Side-chain requirements for a nanobody against a bacterial GIY-YIG nuclease family protein

A helical protein surface poses an awkward chemical problem when its nonpolar side chains lie among charged and polar ones. A binder must shield the former from water without stranding the latter away from a hydrogen-bonding partner. The site examined here, on a bacterial GIY-YIG nuclease family protein, was of this kind, with proline, leucine, valine and alanine interspersed with glutamate, arginine and glutamine. The binder was a 113-residue nanobody (VHH). All structures and binding changes described here were computed, and none was measured in the laboratory.

The target sequence was: MSKSGNEGSDSETRCWSVYVLLCRGGSYYTGIAKDVAARFEKHRQGKGAAYTRINPPEKLLYQENGLTRPEALVREAQIKSMPRRKKEELVREK

The starting nanobody sequence was: QVQLQESGGGLVQAGGSLRLSCAASGNISSLDVVGWYRQAPGKEREFVAAIISSGRTYYADSVKGRFTISRDNAKNTVYLQMNSLKPEDTAVYYCASLVDNYWGQGTQVTVSS

A model of the two together, with the target as the first chain:
Amino acid sequence: MSKSGNEGSDSETRCWSVYVLLCRGGSYYTGIAKDVAARFEKHRQGKGAAYTRINPPEKLLYQENGLTRPEALVREAQIKSMPRRKKEELVREK
Amino acid sequence: QVQLQESGGGLVQAGGSLRLSCAASGNISSLDVVGWYRQAPGKEREFVAAIISSGRTYYADSVKGRFTISRDNAKNTVYLQMNSLKPEDTAVYYCASLVDNYWGQGTQVTVSS
Repeated sequence: MSKSGNEGSDSETRCWSVYVLLCRGGSYYTGIAKDVAARFEKHRQGKGAAYTRINPPEKLLYQENGLTRPEALVREAQIKSMPRRKKEELVREK
Repeated sequence: QVQLQESGGGLVQAGGSLRLSCAASGNISSLDVVGWYRQAPGKEREFVAAIISSGRTYYADSVKGRFTISRDNAKNTVYLQMNSLKPEDTAVYYCASLVDNYWGQGTQVTVSS
């Protein structure tokens, strides 16, 4: 039996994650991705973002899966706005 | 190709209310995620509230219970109702499409004591 394609709108699928990295110097970087491990590796290679090229990532601290793309974008915005202490609480509760 | 125009800012006394509007024009496919941000003098821009296409809403802790985000799809407009305003809410407020990373020009909100 052939399988139908599984294409759907990004806004409807729950294949997105939000994640937090620990970067050199102790800073946090927040992003979204469908494949966090692959995205983390791109950051390590200096191919992820300008910030992480300057401040290389050392560790993946937090990952929240099962989001639609709109949900991930908002979650990213919420986390970026958190003061450091709140981010530390977030990553500790994982 | 989407343009976002904020309006509704102004001077208001502490305890007062304002309603900000974010009207979208052009190719409007970018309204799946609309957010409000603010930037006070000398501070970094911070998240305030967002609404996604399903109607779900999100708020920063500092504004929960005082601010309400809503959308009128017929008018392609997102609103931020700001109640119980405090001097700490003084800032330039920006709306943004997070899908396309388009930003409005900002509207000044000043809350006097």

Residues were numbered sequentially along each chain, without an antibody numbering scheme. In the starting model, the binder's V33 in CDR1 and I52 in CDR2 rested on the target's P70, while L98 in CDR3 met the target's L73. The binder's framework residue F47 lay across the target's V74, A77 and Q78 and made a backbone hydrogen bond to S81. In CDR2, A50 contacted the target's V74, and Y58 covered V74 and Q78. Salt bridges joined the binder's R56 and D61 to the target's E71 and K86, respectively. Each candidate carried a pair of binder mutations and was compared with the parent sequence, meaning the best design up to that point.

The first candidate, D32F with R56H, was evaluated for its effect on binding, and the prediction was unfavorable. In the parent, D32 of CDR1 only grazed the target's S11 and P70, whereas R56 paired with E71. The mutant could not be placed reliably on the target. Histidine is shorter than arginine and mostly uncharged at neutral pH, so it may have failed to sustain the salt bridge, although the bulky F32 could also have contributed. The starting design remained the parent.

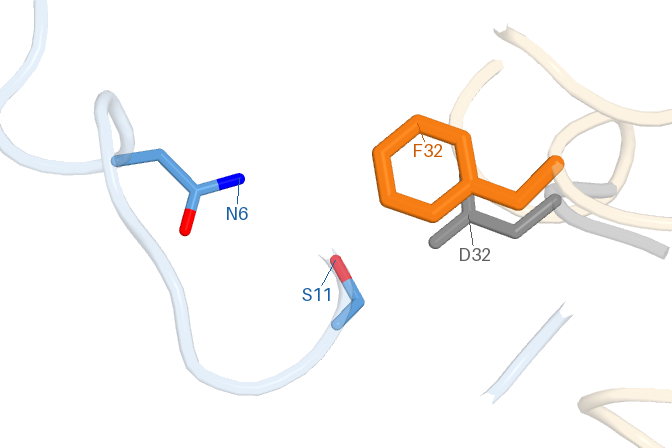
Binder mutation D32F near target N6 and S11, with the old side chain in gray, the new one in orange and target residues in blue. Only one of the repeated predictions is pictured each time, with dashes for its possible hydrogen bonds; some don't hold up in repeat predictions, and the text doesn't count them.

Following V33Y and V99D, the binder was predicted to bind far less tightly. V33 had rested on the target's P70, and V99 in CDR3 had brushed R69 and L73. No dependable complex emerged for the mutant. Tyrosine may have been too large for the space beside the proline, and aspartate would be costly to bury near a leucine, even with an arginine nearby. Neither mutation was kept.

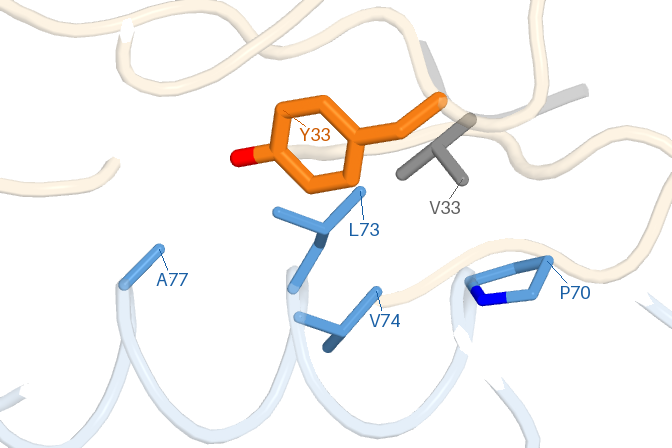
Binder mutation V33Y with target P70, L73, V74 and A77.

Against the target, I52F with L98F made for a far better predicted binder. Where I52 had reached only the target's P70, F52 spread over P70, E71 and V74. At position 98, the contact moved from the target's L73 to V74. Elsewhere, the binder's Y58 gained a contact with R75 and its V99 settled onto P70, while the backbone hydrogen bond from F47 to S81 was lost. The broad aromatic rings plausibly covered the nonpolar face of the helix more fully than the branched side chains had, though their separate contributions were unresolved. This candidate became the parent sequence.

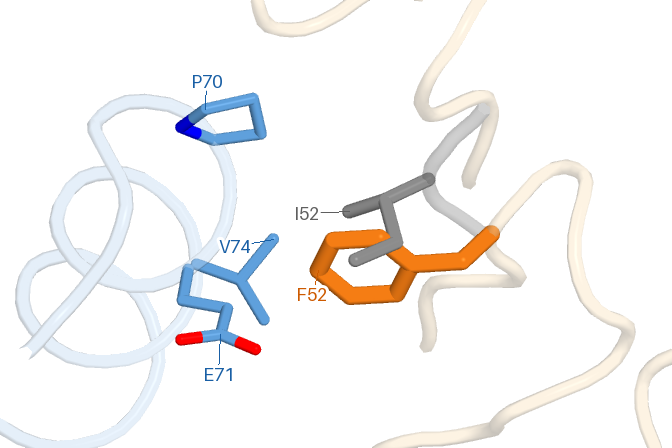
Binder mutation I52F with target P70, E71 and V74.

In the model, D32S with Y58R appeared to leave the binder no better or worse at binding. D32 lay against the target's P70 in the new parent, and serine preserved that contact. R58 kept the tyrosine's contact with V74 but lost the one with R75. Unless the two effects cancelled, neither the charge at 32 nor the ring at 58 was essential, and the arginine's hydrocarbon stem may have sufficed to cover the valine. The parent was retained.

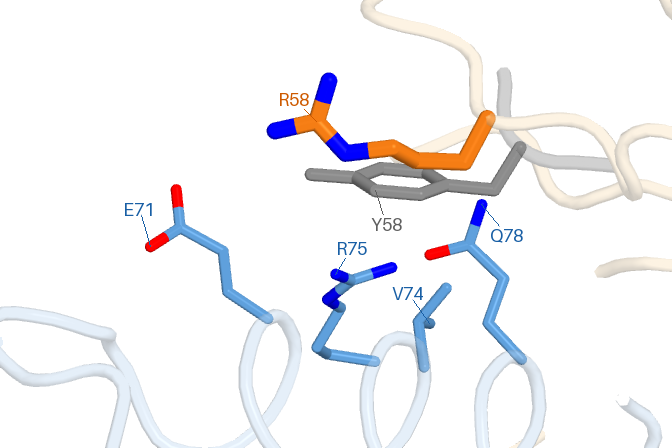
Binder mutation Y58R with target E71, V74, R75 and Q78.

When V33M and F98M were evaluated together, the computed effect on binding was strongly unfavorable. In the parent, V33 lightly touched the target's P70 and V74, and F98 sat against V74. The mutant had no well-defined position on the target. Methionine preserves nonpolar character, but its flexible chain reproduces neither a compact valine nor a flat ring, which suggested that shape mattered at one or both positions. The candidate was discarded.

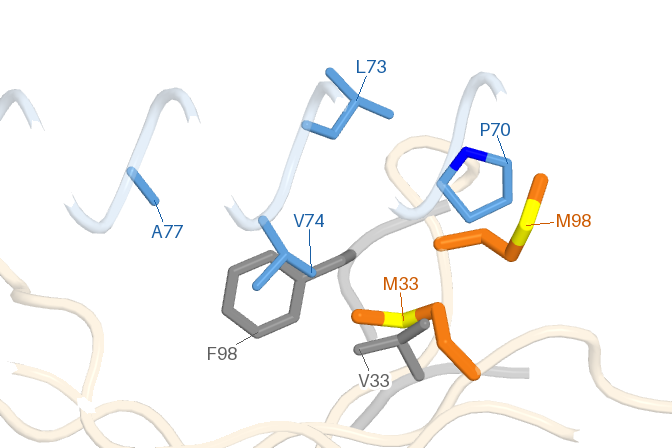
Binder mutations V33M and F98M with target P70, L73, V74 and A77.

After F52L and Y58E, binding was expected to be much weaker. L52 retained contact with the target's E71 but gave up P70 and V74, and E58 stayed on V74 without reaching R75. The binder also shifted, and its V99 left P70. The smaller leucine probably uncovered nonpolar surface, while the new carboxylate may have been unwelcome beside the target's valine. The parent stayed unchanged.

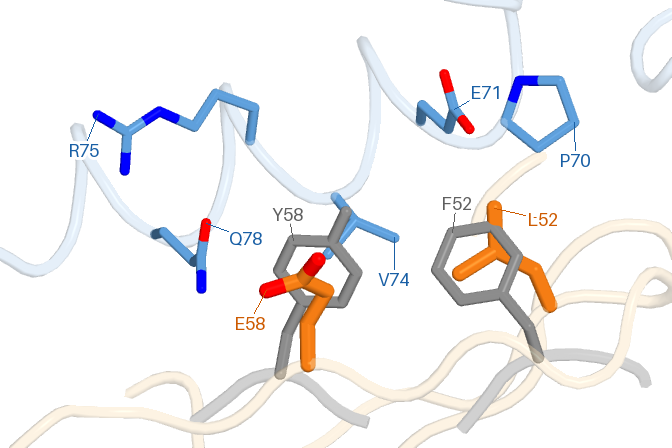
Binder mutations F52L and Y58E with target P70, E71, V74, R75 and Q78.

R56K with V99P made for a far worse binder in the prediction. The parent residues had supplied the salt bridge to the target's E71 and a contact with P70, and the mutant's placement was uncertain. Lysine keeps the positive charge but lacks arginine's reach and its paired hydrogen bonds to a carboxylate. Proline restricts the backbone and could have reshaped CDR3 next to F98. Either could explain the result, and both were dropped.

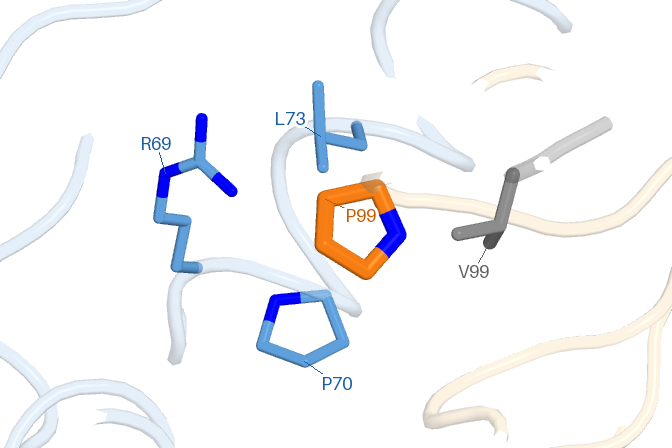
Binder mutation V99P with target R69, P70 and L73.

D32N with F98L appeared to leave the modelled binder much worse at binding. N32 still met the target's P70, but L98 made no persistent contact where phenylalanine had covered V74, and the binder's Y58 lost touch with R75. Because position 32 kept its contact and had apparently tolerated serine, loss of the ring at 98 was the likelier cause. The parent was kept.

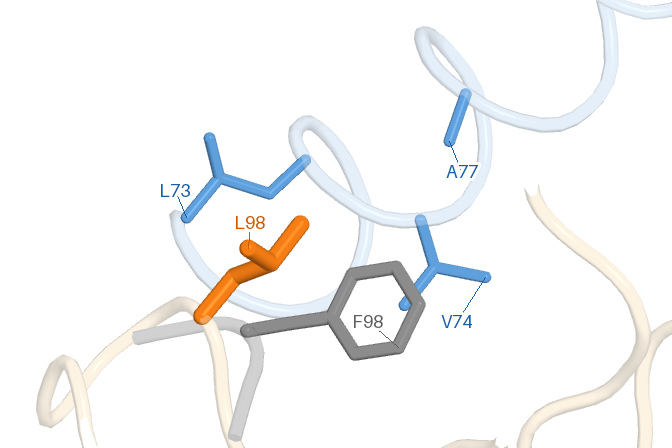
Binder mutation F98L with target L73, V74 and A77.

For Y59W with F98G, the predicted effect on binding was strongly unfavorable. Y59 in CDR2 had made a backbone hydrogen bond to the target's Q78, whereas W59 had no lasting contact. The binder adopted a different orientation, in which G98 had left V74 and only skimmed Q78, S81 and M82. Tryptophan has the same backbone groups as tyrosine, so the lost bond may have reflected this rearrangement, which removal of the ring at 98 could have prompted. Neither mutation was carried forward.

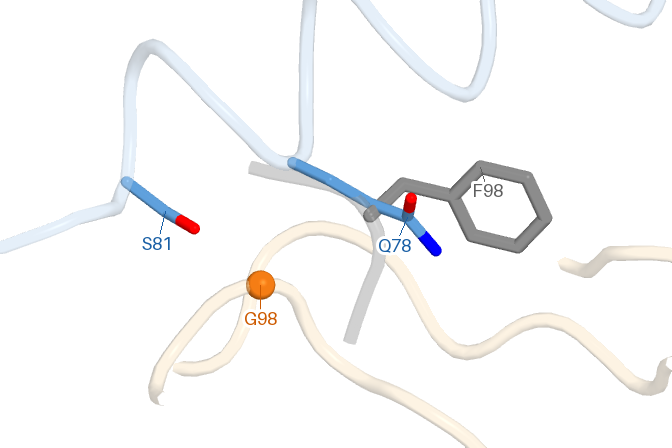
Binder mutation F98G with target Q78 and S81, the old binder laid onto the new pose.

Following F52E and Y58L, the binder was expected to hold the target far less tightly. The parent's rings had together covered the target's P70, E71, V74 and R75, and without them no binding arrangement could be assigned with confidence. Glutamate at 52 would bring a negative charge against nonpolar surface and close to E71, a plausible penalty. The effect of L58 could not be separated from it, and the parent stood.

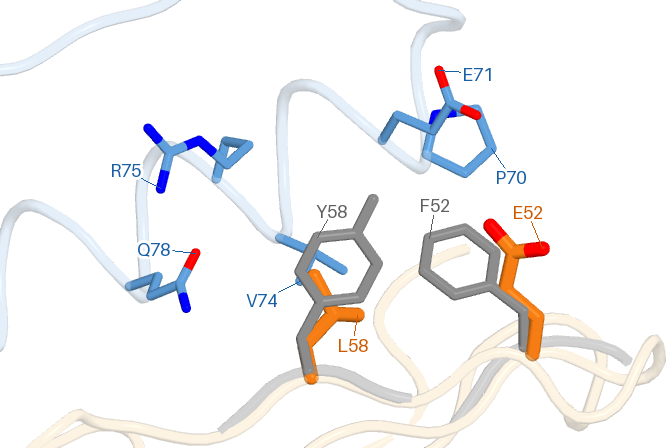
Binder mutations Y58L and F52E with target P70, E71, V74, R75 and Q78, the variant laid onto the earlier design's pose.

F98A with V99I gave a much poorer predicted binder. These adjacent CDR3 positions had contacted the target's V74 and P70, respectively, and the mutant yielded no trustworthy complex. Isoleucine adds only one carbon to valine, whereas alanine removes the whole ring at 98, so the latter seemed the more probable source of the loss. This pair was also set aside.

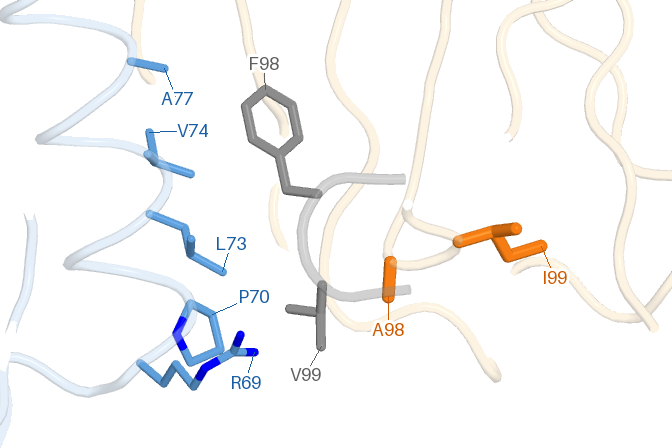
Binder mutations F98A and V99I with target R69, P70, L73, V74 and A77, the variant laid onto the earlier design's pose.

In the model, D32Y with D100L appeared to leave the binder worse at binding. Y32 lay against the target's S11 instead of P70, and position 100 in CDR3 made no stable contact as either aspartate or leucine. The tyrosine may have been too large to stay beside the proline, although an indirect effect of L100 on its loop could not be excluded. The parent was retained.

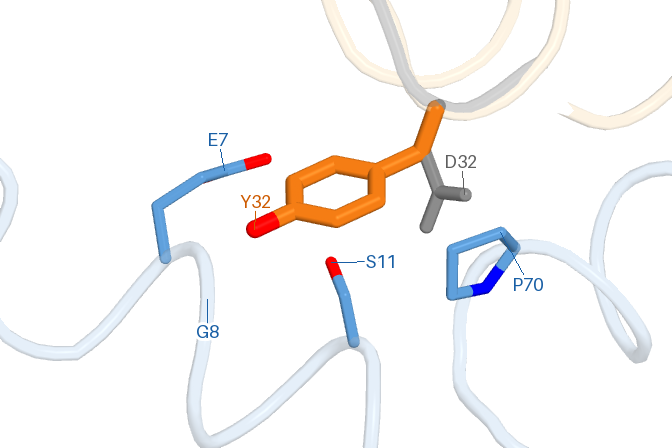
Binder mutation D32Y with target E7, G8, S11 and P70, the old binder laid onto the new pose.

F52K with Y58V was evaluated next, and the computed verdict on binding was strongly unfavorable. The mutant could not be positioned reliably, so it was unclear what replaced the contacts of F52 with the target's P70, E71 and V74, or those of Y58 with V74 and R75. Lysine might in principle pair with E71, but it would cover the proline and valine poorly. This candidate alone could not show which mutation was responsible, and it was not adopted.

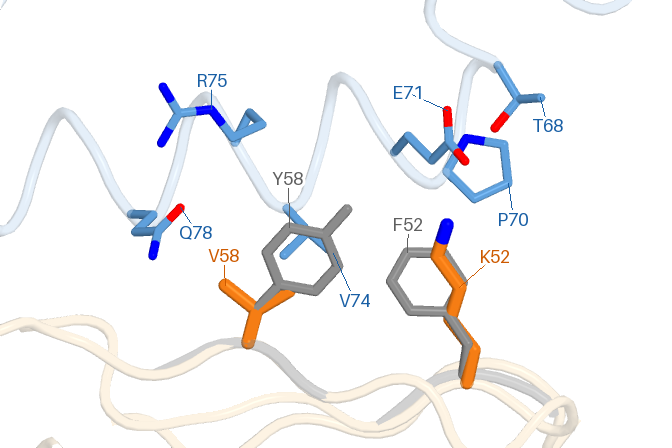
Binder mutations F52K and Y58V with target T68, P70, E71, V74, R75 and Q78, the variant laid onto the earlier design's pose.

With D32E and A50G, the binder was predicted to bind less tightly. E32 maintained the contact with the target's P70, but G50 no longer met V74 consistently. The alanine's methyl group may have filled a small gap over the valine, and glycine could also have loosened the backbone. A cost from the longer acid at 32 remained possible, and the parent was unchanged.

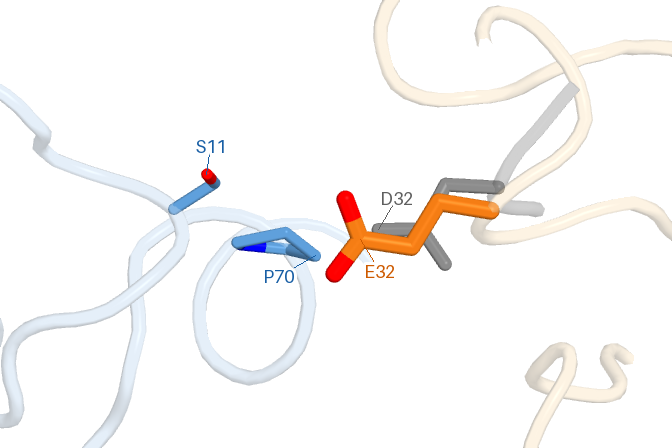
Binder mutation D32E with target S11 and P70.

Against the target, Y58I with F98L made for a far worse modelled binder. I58 contacted the target's V74 and Q78 in place of V74 and R75, while L98 moved from V74 to L73, where it had been in the starting design. As position 58 still covered V74, the withdrawal of position 98 from that residue offered the simpler explanation. Both mutations were rejected.

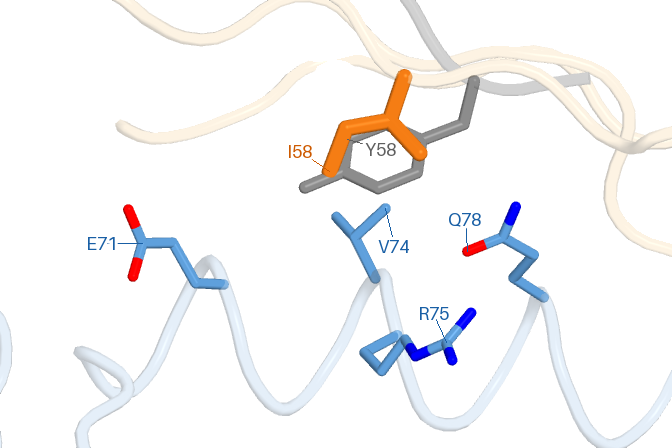
Binder mutation Y58I with target E71, V74, R75 and Q78.

R56S with F98L appeared in the model to leave binding much weaker. The mutations removed both the charge that paired with the target's E71 and the ring that covered V74, and no convincing complex resulted. Serine is too short to stand in for arginine, but the other F98L candidates had fared similarly with R56 intact, so the cost of R56S itself was unknown. The parent was kept.

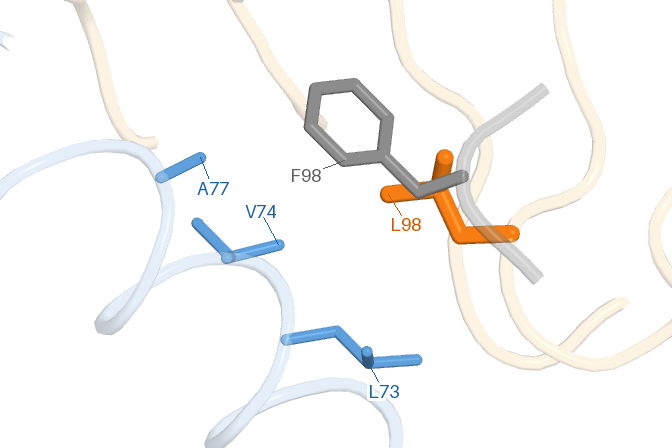
Binder mutation F98L with target L73, V74 and A77.

I28L with Y58V was evaluated for its effect on binding, and the prediction was favorable. Position 28 in CDR1 had no sustained target contact before or after. V58 stayed on the target's V74 and exchanged the tyrosine's contact with R75 for one with Q78. A compact side chain may have fitted well there, but isoleucine had made the same contacts, and these alone did not explain the gain or exclude an indirect role for L28. The result did suggest that F52K had been the liability in the earlier Y58V candidate. Both mutations were carried forward.

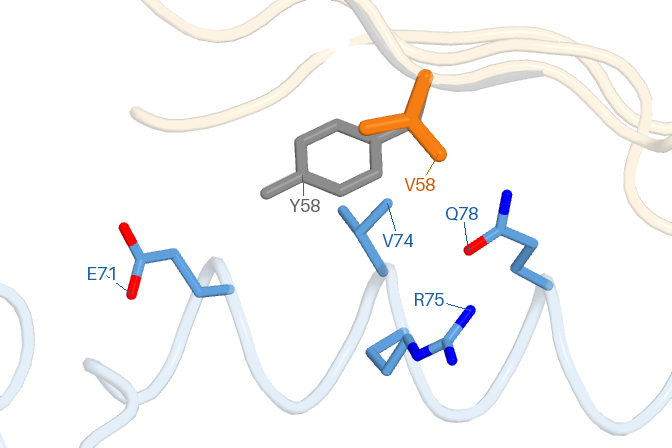
Binder mutation Y58V with target E71, V74, R75 and Q78.

This candidate was the best design overall. It differed from the start by I28L, I52F, Y58V and L98F, had a confidently modelled interface, and was predicted to bind far better than the starting nanobody.

The final sequence was: QVQLQESGGGLVQAGGSLRLSCAASGNLSSLDVVGWYRQAPGKEREFVAAIFSSGRTVYADSVKGRFTISRDNAKNTVYLQMNSLKPEDTAVYYCASFVDNYWGQGTQVTVSS

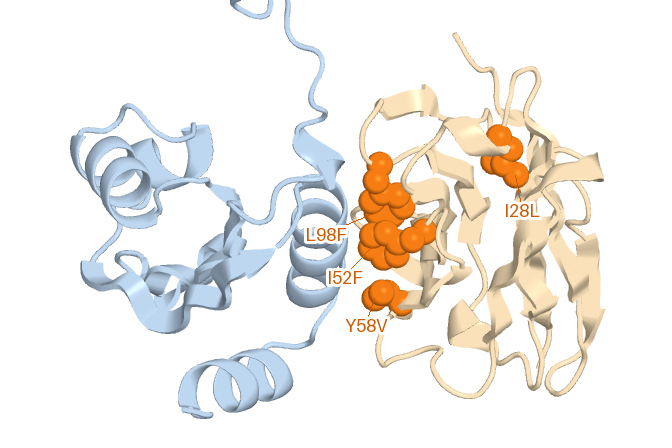
The whole final complex, with the target in pale blue, the binder in pale orange and side chains that differ from the start as orange spheres.

Taken together, the predictions favored close nonpolar coverage of the target's P70 and V74. Phenylalanines at binder positions 52 and 98 appeared central, since every candidate that replaced either fared far worse, although each also carried a second mutation. Around them, the favored design kept the small side chains V33, A50 and V99, with F47 spanning the target's V74, A77 and Q78. Position 58 seemed more permissive: valine featured in the best design and arginine appeared tolerated, both maintaining contact with V74. Position 32 lay against the target's P70 as aspartate or serine.

The favored polar contacts were the salt bridges from the binder's R56 to E71 and from its D61 to K86, together with the backbone hydrogen bond from Y59 to Q78, though their individual contributions were not isolated. The predictions argued chiefly against smaller or charged residues at 52 and nonaromatic ones at 98. With less certainty, they also disfavored aromatic rings at 32, larger residues at 33, glycine at 50, replacement of R56, and aspartate or proline at 99.